Interviewer: The target is 8-oxo-dGTP diphosphatase from Pseudomonadota.

Target sequence: MPIIEPDAAQVVAVGIVADSQGRLLIGERPQGKAYAGQWEFPGGKVEPGETVFEALVREFREELNLQVGAAQALFSCTHAYPDREVELHFWQVTDYRGEAQGVEGQNLRWVHSDDLASVNFLEGNRALLKRVCALVWPEPVSSTSARQNAAGPDH

Starting minibinder: MVVDARLSRREHTYEERLDDGTLIRLNFGDDFGRSPSALARRIVRRILRSPDEVPDEIYREALAYLQ

In silico complex, binder last:
Amino acid sequence: MPIIEPDAAQVVAVGIVADSQGRLLIGERPQGKAYAGQWEFPGGKVEPGETVFEALVREFREELNLQVGAAQALFSCTHAYPDREVELHFWQVTDYRGEAQGVEGQNLRWVHSDDLASVNFLEGNRALLKRVCALVWPEPVSSTSARQNAAGPDH
Amino acid sequence: MVVDARLSRREHTYEERLDDGTLIRLNFGDDFGRSPSALARRIVRRILRSPDEVPDEIYREALAYLQ
Repeated sequence: MPIIEPDAAQVVAVGIVADSQGRLLIGERPQGKAYAGQWEFPGGKVEPGETVFEALVREFREELNLQVGAAQALFSCTHAYPDREVELHFWQVTDYRGEAQGVEGQNLRWVHSDDLASVNFLEGNRALLKRVCALVWPEPVSSTSARQNAAGPDH
Repeated sequence: MVVDARLSRREHTYEERLDDGTLIRLNFGDDFGRSPSALARRIVRRILRSPDEVPDEIYREALAYLQ
């Protein structure tokens, strides 16, 4: 009987980018990948010889064309799936340069925290949204009528 | 739902166990030379803002953490 080597925990760096308008940056999984059309926070696997921060910097340049200047750890989460164990490390990118672009052809969105529940998130990310928001905005974001209620000017 | 939680000042960690068995660990020790008190204060303020979501023991530990 072949011995399936137990997988070492797959370590993933996840980058949280918040703007001054209470929005988070998310990306749509492209067609041709598992879970195509679902949304996730940007990130990727940590490679041998990298720290989580180094992986975050590399992934942000490669996937988003963003230059990360600083990031802060928020939390880690471990999931034991039937065939794999995944260790997710969530970091907030607190300083970056550039404008986010889907370098790999993926769609990007800036989504207000009030609208996150309506997004078709990858299942593992959805369960963590409340914790992400609580750590990114430690003071509650007030509901405000100043938020634009409609698309730009009427036609 | 959180079914268990632990705040450790010595280890600079906060851990939650969800009802599906997921373990969430927040490590706010100094990984990059940043002050652990800044991240710890964010975690502690979250705990204190939602007292109904944590056991009383965790709430008291959070108060002690702020001094």

Designer: Every structure and every effect on binding here is a computational prediction, not a measurement.

Interviewer: What happens with p.Leu39Tyr + p.Arg46Lys + p.Glu53Gln?

Designer: It ranks lower than the start. The binder's helix gains an aromatic ring and trades one positive side chain for another, while a loop loses a negative charge. Neither design docks convincingly, so contacts cannot explain the difference.

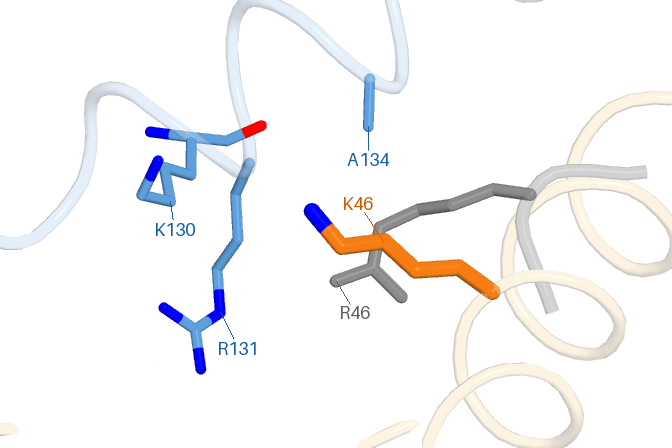
The site of p.Arg46Lys with target Lys130, Arg131 and Ala134, showing the old side chain in gray, the new in orange and target residues in blue. These views use one predicted model apiece and draw its polar contacts as dashes; a bond that most other predictions lack is treated as absent in the text.

Interviewer: And p.Glu16Asp + p.Arg25Gln + p.Arg49Gln?

Designer: These swaps are expected to hurt. They shorten an acid on the binder's second strand and remove positive charges from its third strand and helix. Placement stays uncertain, leaving the cause open.

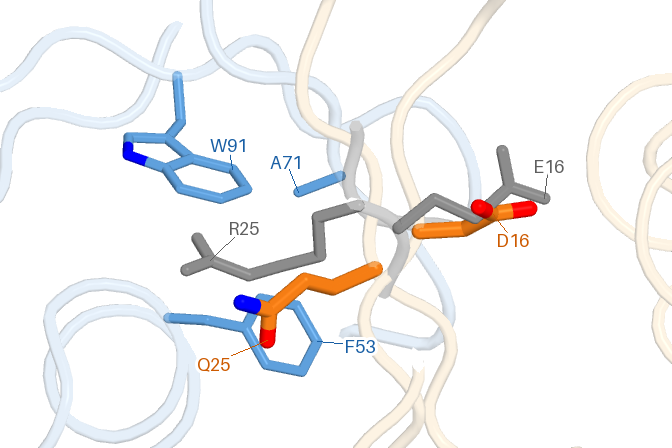
The swaps p.Arg25Gln + p.Glu16Asp, with the old binder laid onto the new pose, and target Phe53, Ala71 and Trp91.

Interviewer: What about p.Arg46Phe + p.Ser50Asn?

Designer: The pair is predicted to be advantageous, and becomes the running best. The binder now has a well-defined position. Its helical Phe46 rests against target Lys130, Arg131 and Ala134, while Asn50, in a loop, just grazes Lys130. A ring can lie along the hydrocarbon stems of lysine and arginine, whereas Arg46 might be repelled by their charges. That is plausible, though neither swap is tested alone.

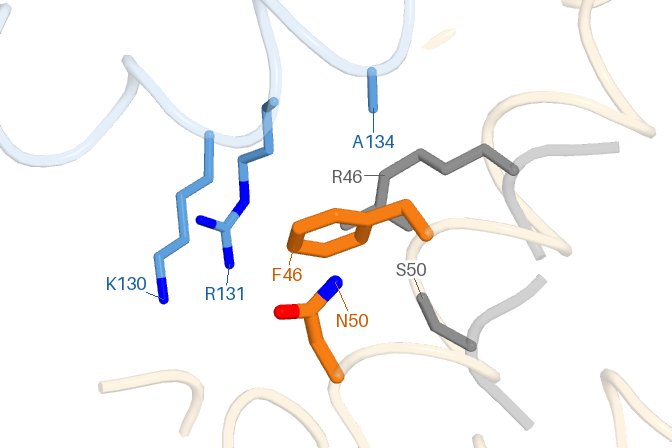
The swaps p.Arg46Phe + p.Ser50Asn beside target Lys130, Arg131 and Ala134.

Interviewer: Building on that, how does p.Glu16Arg + p.Leu18Val + p.Ile43Ser fare?

Designer: The modelled interaction gets much weaker. In the running best, binder Glu16 forms a salt bridge with target Arg131, Leu18 brushes that arginine and Ala127, and Ile43 lightly touches target Leu135. The variant has no dependable pose. Putting a positive charge opposite Arg131 is a likely cause, but two hydrophobic side chains are lost or shortened too.

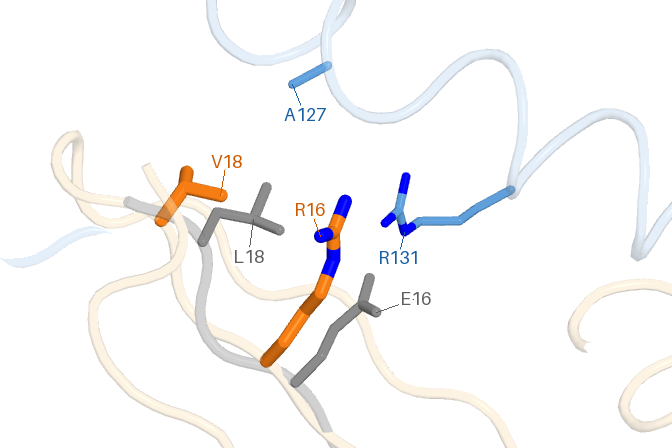
The swaps p.Glu16Arg + p.Leu18Val, laid onto the earlier pose, with target Ala127 and Arg131.

Interviewer: What does p.Arg25His + p.Leu39Ile do?

Designer: It is predicted to be tolerated, leaving the running best in place. Binder residue 25 pairs backbone to backbone with target Ser76, which histidine continues to do, with some further hydrogen bonding there. Ile39 keeps leucine's faint contact with target Leu135 and drops the one with Ala73.

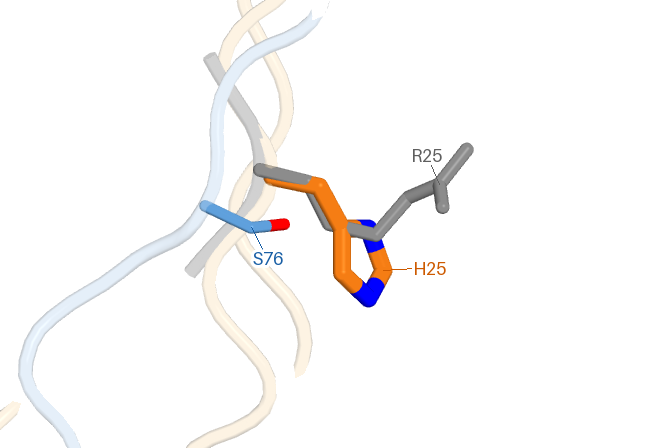
The swap p.Arg25His beside target Ser76.

Interviewer: And those two with another, p.Asp20Asn + p.Arg25His + p.Leu39Ile?

Designer: Again the ranking hardly moves. The binder's loop loses its glancing contact with target His79, Ile39 has no steady partner, and binder Ile24 comes off target Phe75. The backbone bond to Ser76 persists, and the prediction appears to absorb those losses.

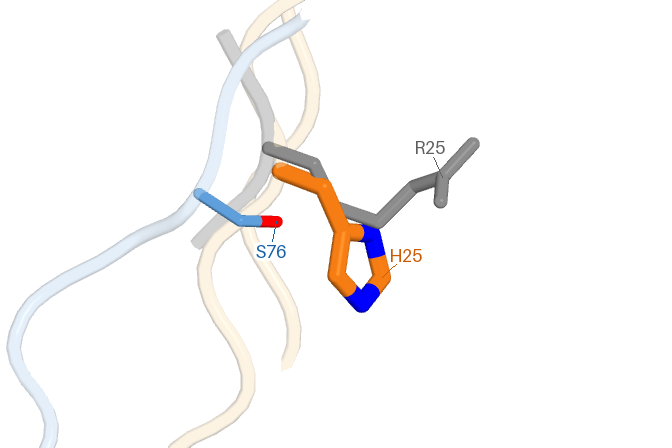
The swap p.Arg25His in this variant, with target Ser76.

Interviewer: How about p.Phe46Pro + p.Glu53Ile?

Designer: That is predicted to be damaging. It removes the ring lying on target Lys130, Arg131 and Ala134, along with binder Glu53's salt bridge to Lys130, and the docking becomes uncertain. Proline also lacks the backbone hydrogen a helix needs, so distortion may add to the loss.

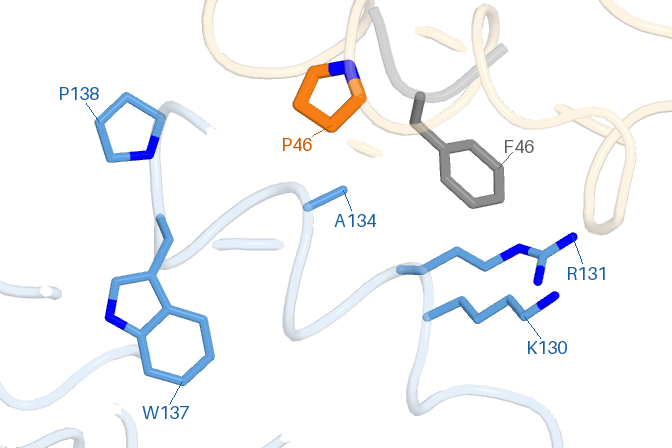
The swap p.Phe46Pro, laid onto the earlier pose, with target Lys130, Arg131 and Ala134.

Interviewer: What comes of p.Gly21Ile + p.Ile24Met?

Designer: It ranks far lower, with no settled placement. Binder Gly21 only skims target Thr78, but Ile24 nestles among target Phe75, Leu128 and Arg131. Flexible methionine may fill that space poorly, or isoleucine may strain the start of the binder's third strand, where glycine allows unusual backbone angles.

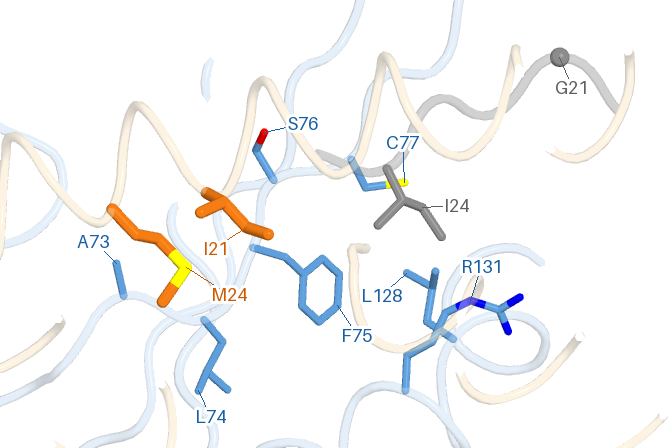
The swaps p.Ile24Met + p.Gly21Ile, laid onto the earlier pose, with target Phe75, Leu128 and Arg131.

Interviewer: And p.Ile24Leu + p.Arg25Phe?

Designer: The modelled interaction stays about level. Leu24 keeps only target Phe75 among isoleucine's partners, and Phe25 preserves the backbone bond to target Ser76. Meanwhile binder Arg42 gains a hydrogen bond to target Val136's backbone, and binder Arg45 a salt bridge with target Glu139, perhaps offsetting the lost packing.

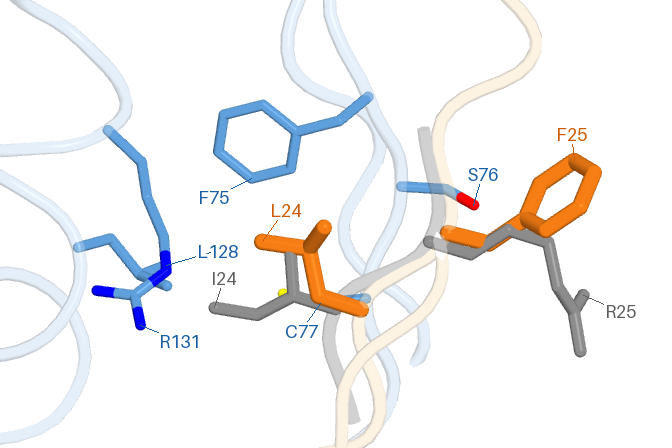
The swaps p.Ile24Leu + p.Arg25Phe with target Phe75, Ser76, Leu128 and Arg131.

Interviewer: What of p.Leu18Val + p.Asp20Thr + p.Glu53Met?

Designer: This is expected to hurt badly, and the pose becomes unreliable. Binder Leu18 and Asp20 make only light contacts in the running best, but Glu53 pairs with target Lys130, a salt bridge that uncharged methionine cannot form. Losing it may matter, though valine at 18 also appears in an earlier steep drop.

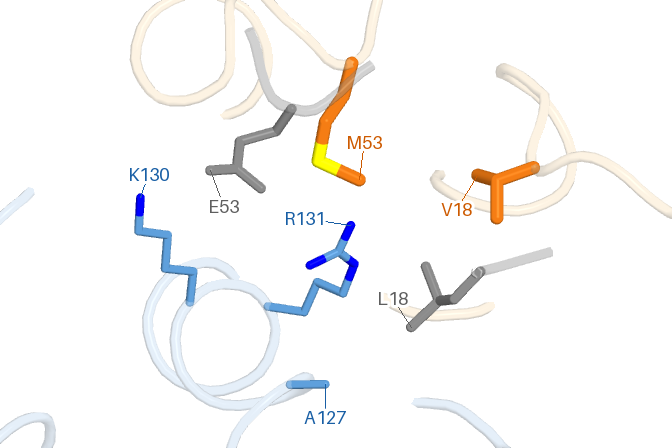
The swaps p.Leu18Val + p.Glu53Met, laid onto the earlier pose, with target Ala127, Lys130 and Arg131.

Interviewer: Where does p.Thr22His + p.Leu23His land?

Designer: About even with the running best. On the binder's third strand, His22 gives up threonine's hydrogen bond to target His79 but leans on both His79 and Cys77. His23 retains the backbone pairing with target Thr78, which needs no particular side chain.

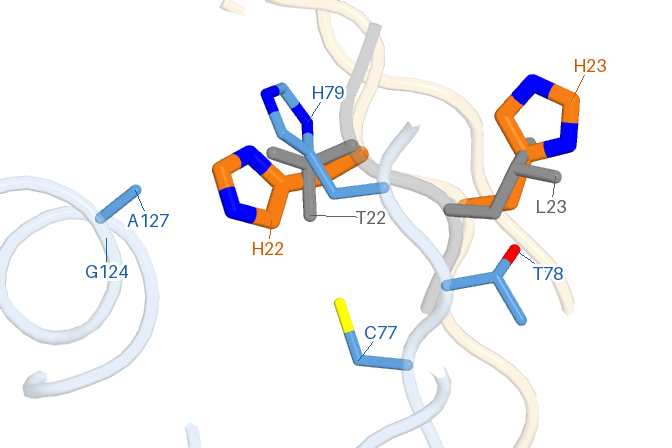
The swaps p.Thr22His + p.Leu23His with target Cys77, Thr78 and His79.

Interviewer: How does p.Leu23Phe + p.Phe32Leu + p.Arg45Gln compare?

Designer: All three together are predicted to be tolerated. Phe23 also keeps the backbone bond to target Thr78. Binder loop residue 32 loses a marginal contact with target Gln72, and helical Gln45 brushes target Pro138 just as arginine does. These side chains seem peripheral.

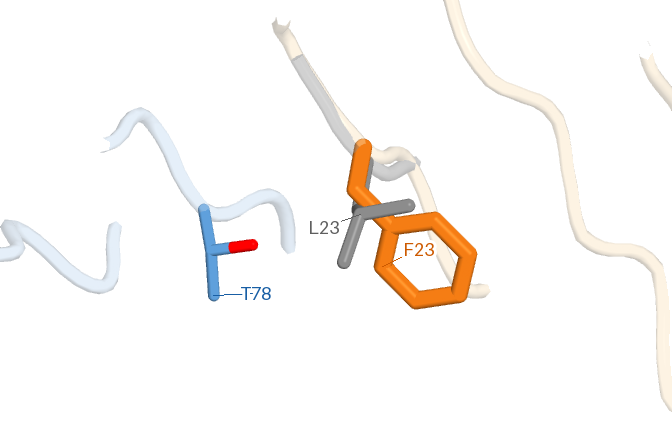
The swap p.Leu23Phe beside target Thr78.

Interviewer: What happens with p.Ile24Val + p.Leu26Tyr?

Designer: There is no clear change in rank. The smaller Val24 keeps target Phe75 and picks up Cys77, but loses Leu128 and Arg131. Tyr26 holds leucine's contacts with target Phe75 and Leu135 and reaches Arg131, with a hydrogen bond as well. Binder Leu39 also settles onto Leu135. Gains and losses may cancel, and the running best stays.

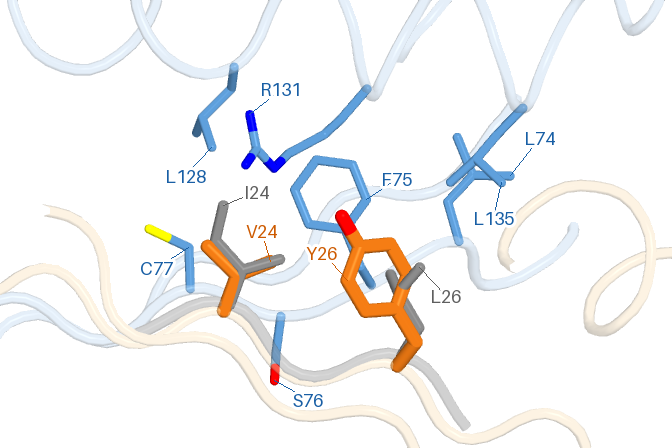
The swaps p.Ile24Val + p.Leu26Tyr with target Phe75, Cys77, Leu128, Arg131 and Leu135.

Interviewer: And p.Gly21Ala + p.Leu26Met?

Designer: The modelled interaction weakens sharply, and the binder's position is unresolved. Methionine may cover target Phe75 and Leu135 less snugly than leucine. Alternatively, even alanine may be too much at 21, since both replacements of that glycine accompany large drops.

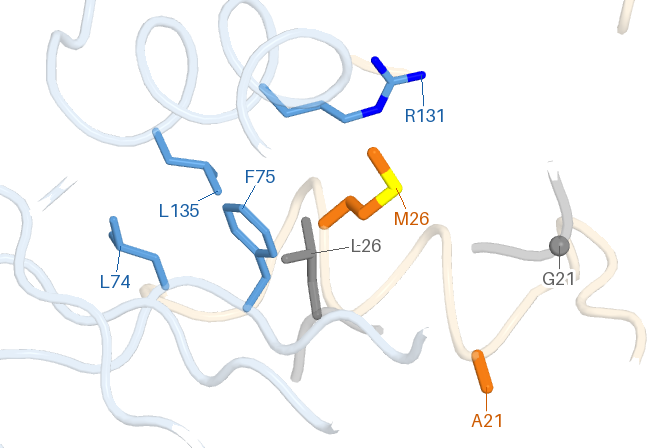
The swaps p.Leu26Met + p.Gly21Ala, laid onto the earlier pose, with target Phe75, Arg131 and Leu135.

Interviewer: What about p.Glu16Leu + p.Leu39Asn?

Designer: They are predicted to be very damaging, with no trustworthy docking. Leucine at 16 cannot form the salt bridge with target Arg131. Asn39 also puts a polar group where the binder's helix approaches the hydrophobic target residues Ala73 and Leu135. Either could contribute.

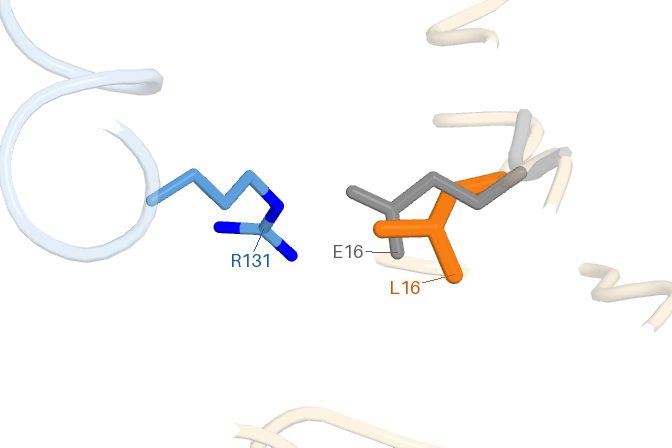
The swap p.Glu16Leu, laid onto the earlier pose, with target Arg131.

Interviewer: How does p.Glu16Val + p.Phe32Leu + p.Arg42Asn rank?

Designer: Far lower, and the pose is again doubtful. Besides removing the acid facing target Arg131, it replaces binder Arg42, which hydrogen-bonds to target Leu135's backbone and lies against Leu135 and Pro138. Asparagine is probably too short for that. Leu32, already seen in a tolerated variant, is less suspect.

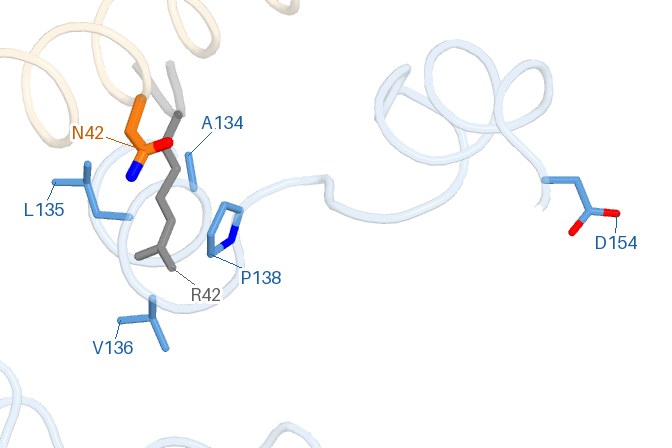
The swap p.Arg42Asn with target Leu135, Val136 and Pro138.

Interviewer: And p.Glu16Met + p.Leu23Phe?

Designer: These are expected to hurt greatly, and no clear binding arrangement remains. Phe23 keeps its backbone bond to target Thr78 in an earlier, tolerated variant, which points to position 16. Methionine offers a long side chain but no charge, suggesting that packing against target Arg131 is not enough.

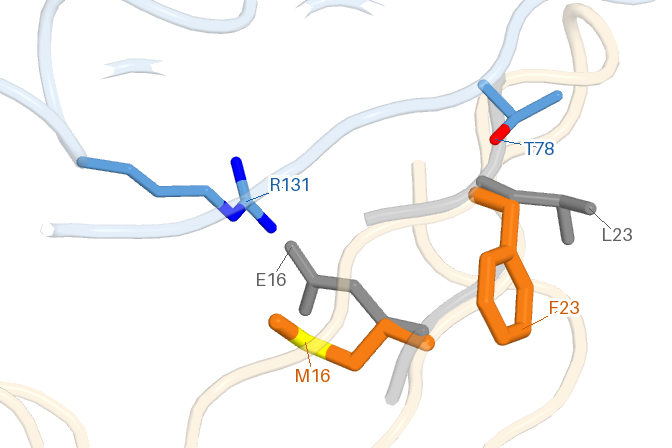
The swaps p.Leu23Phe + p.Glu16Met with target Thr78 and Arg131.

Interviewer: What does p.Glu16Leu + p.Phe32Asn give?

Designer: A much weaker modelled interaction, without a stable placement. Binder Phe32 makes only a passing contact with target Gln72, so the missing salt bridge to Arg131 is the likelier explanation, although asparagine could disturb the binder's loop.

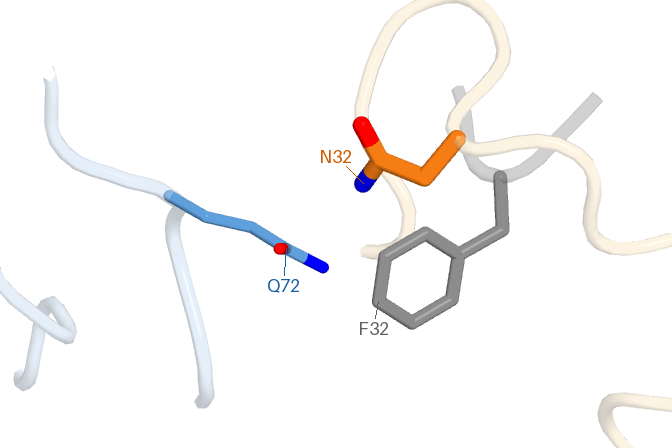
The swap p.Phe32Asn beside target Gln72.

Interviewer: How about p.Arg25His + p.Leu26Tyr + p.Ile43Val?

Designer: It ranks far higher and becomes the running best. His25 keeps the backbone bond to target Ser76, Tyr26 covers target Phe75 and Leu135 as leucine does, and Val43 still just touches Leu135. Binder Leu39 now sits more fully on Leu135. A larger ring and a smaller helix residue may let strand and helix fit better around that leucine, but these modest contact changes hardly explain so large a gain. His25 and Tyr26 each appear in neutral variants and Val43 is never tested alone, so the credit goes to the combination.

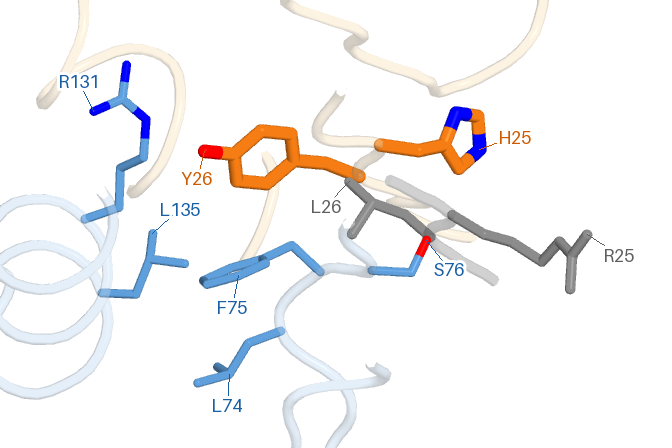
The swaps p.Leu26Tyr + p.Arg25His with target Phe75, Ser76, Arg131 and Leu135.

Interviewer: Which design is best overall?

Designer: That last one, which carries p.Arg25His + p.Leu26Tyr + p.Ile43Val + p.Arg46Phe + p.Ser50Asn. It ranks far above the start, and its interface is predicted with confidence.

Final sequence: MVVDARLSRREHTYEERLDDGTLIHYNFGDDFGRSPSALARRVVRFILRNPDEVPDEIYREALAYLQ

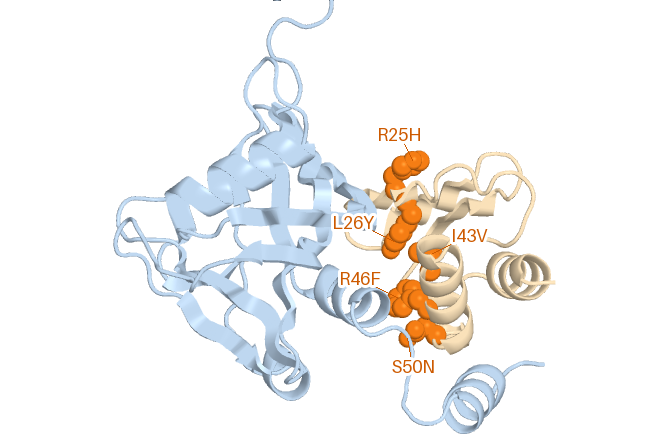
The whole final complex, with the target pale blue, the binder pale orange and side chains that differ from the start as orange spheres.

Interviewer: So what does this target want from a binder?

Designer: The predictions favor a binder strand that pairs with the target's strand, joining residues 23 and 25 to target Thr78 and Ser76 through the backbone. Side chains at those two positions can vary widely. Positions 24 and 26 supply hydrophobic packing: Ile24 against target Phe75, Cys77, Leu128 and Arg131, and Tyr26 against Phe75 and Leu135.

On the binder's helix, they favor Leu39 against target Leu135, a small hydrophobic residue beside it at 43, and an aromatic ring at 46 across target Lys130, Arg131 and Ala134. Binder Arg42 and Arg49 reach the target backbone at Leu135 and Pro138. Acids meet the target helix's positive charges, Glu16 pairing with Arg131 and Glu53 with Lys130, while binder Leu18 also rests on Arg131.

The clearest thing to avoid is losing Glu16, since every variant replacing it ranks lower. Replacing Gly21 or Glu53, shortening Leu18 or Arg42, and putting proline at 46 also accompany lower ranks, though always alongside other swaps, so their individual costs remain uncertain.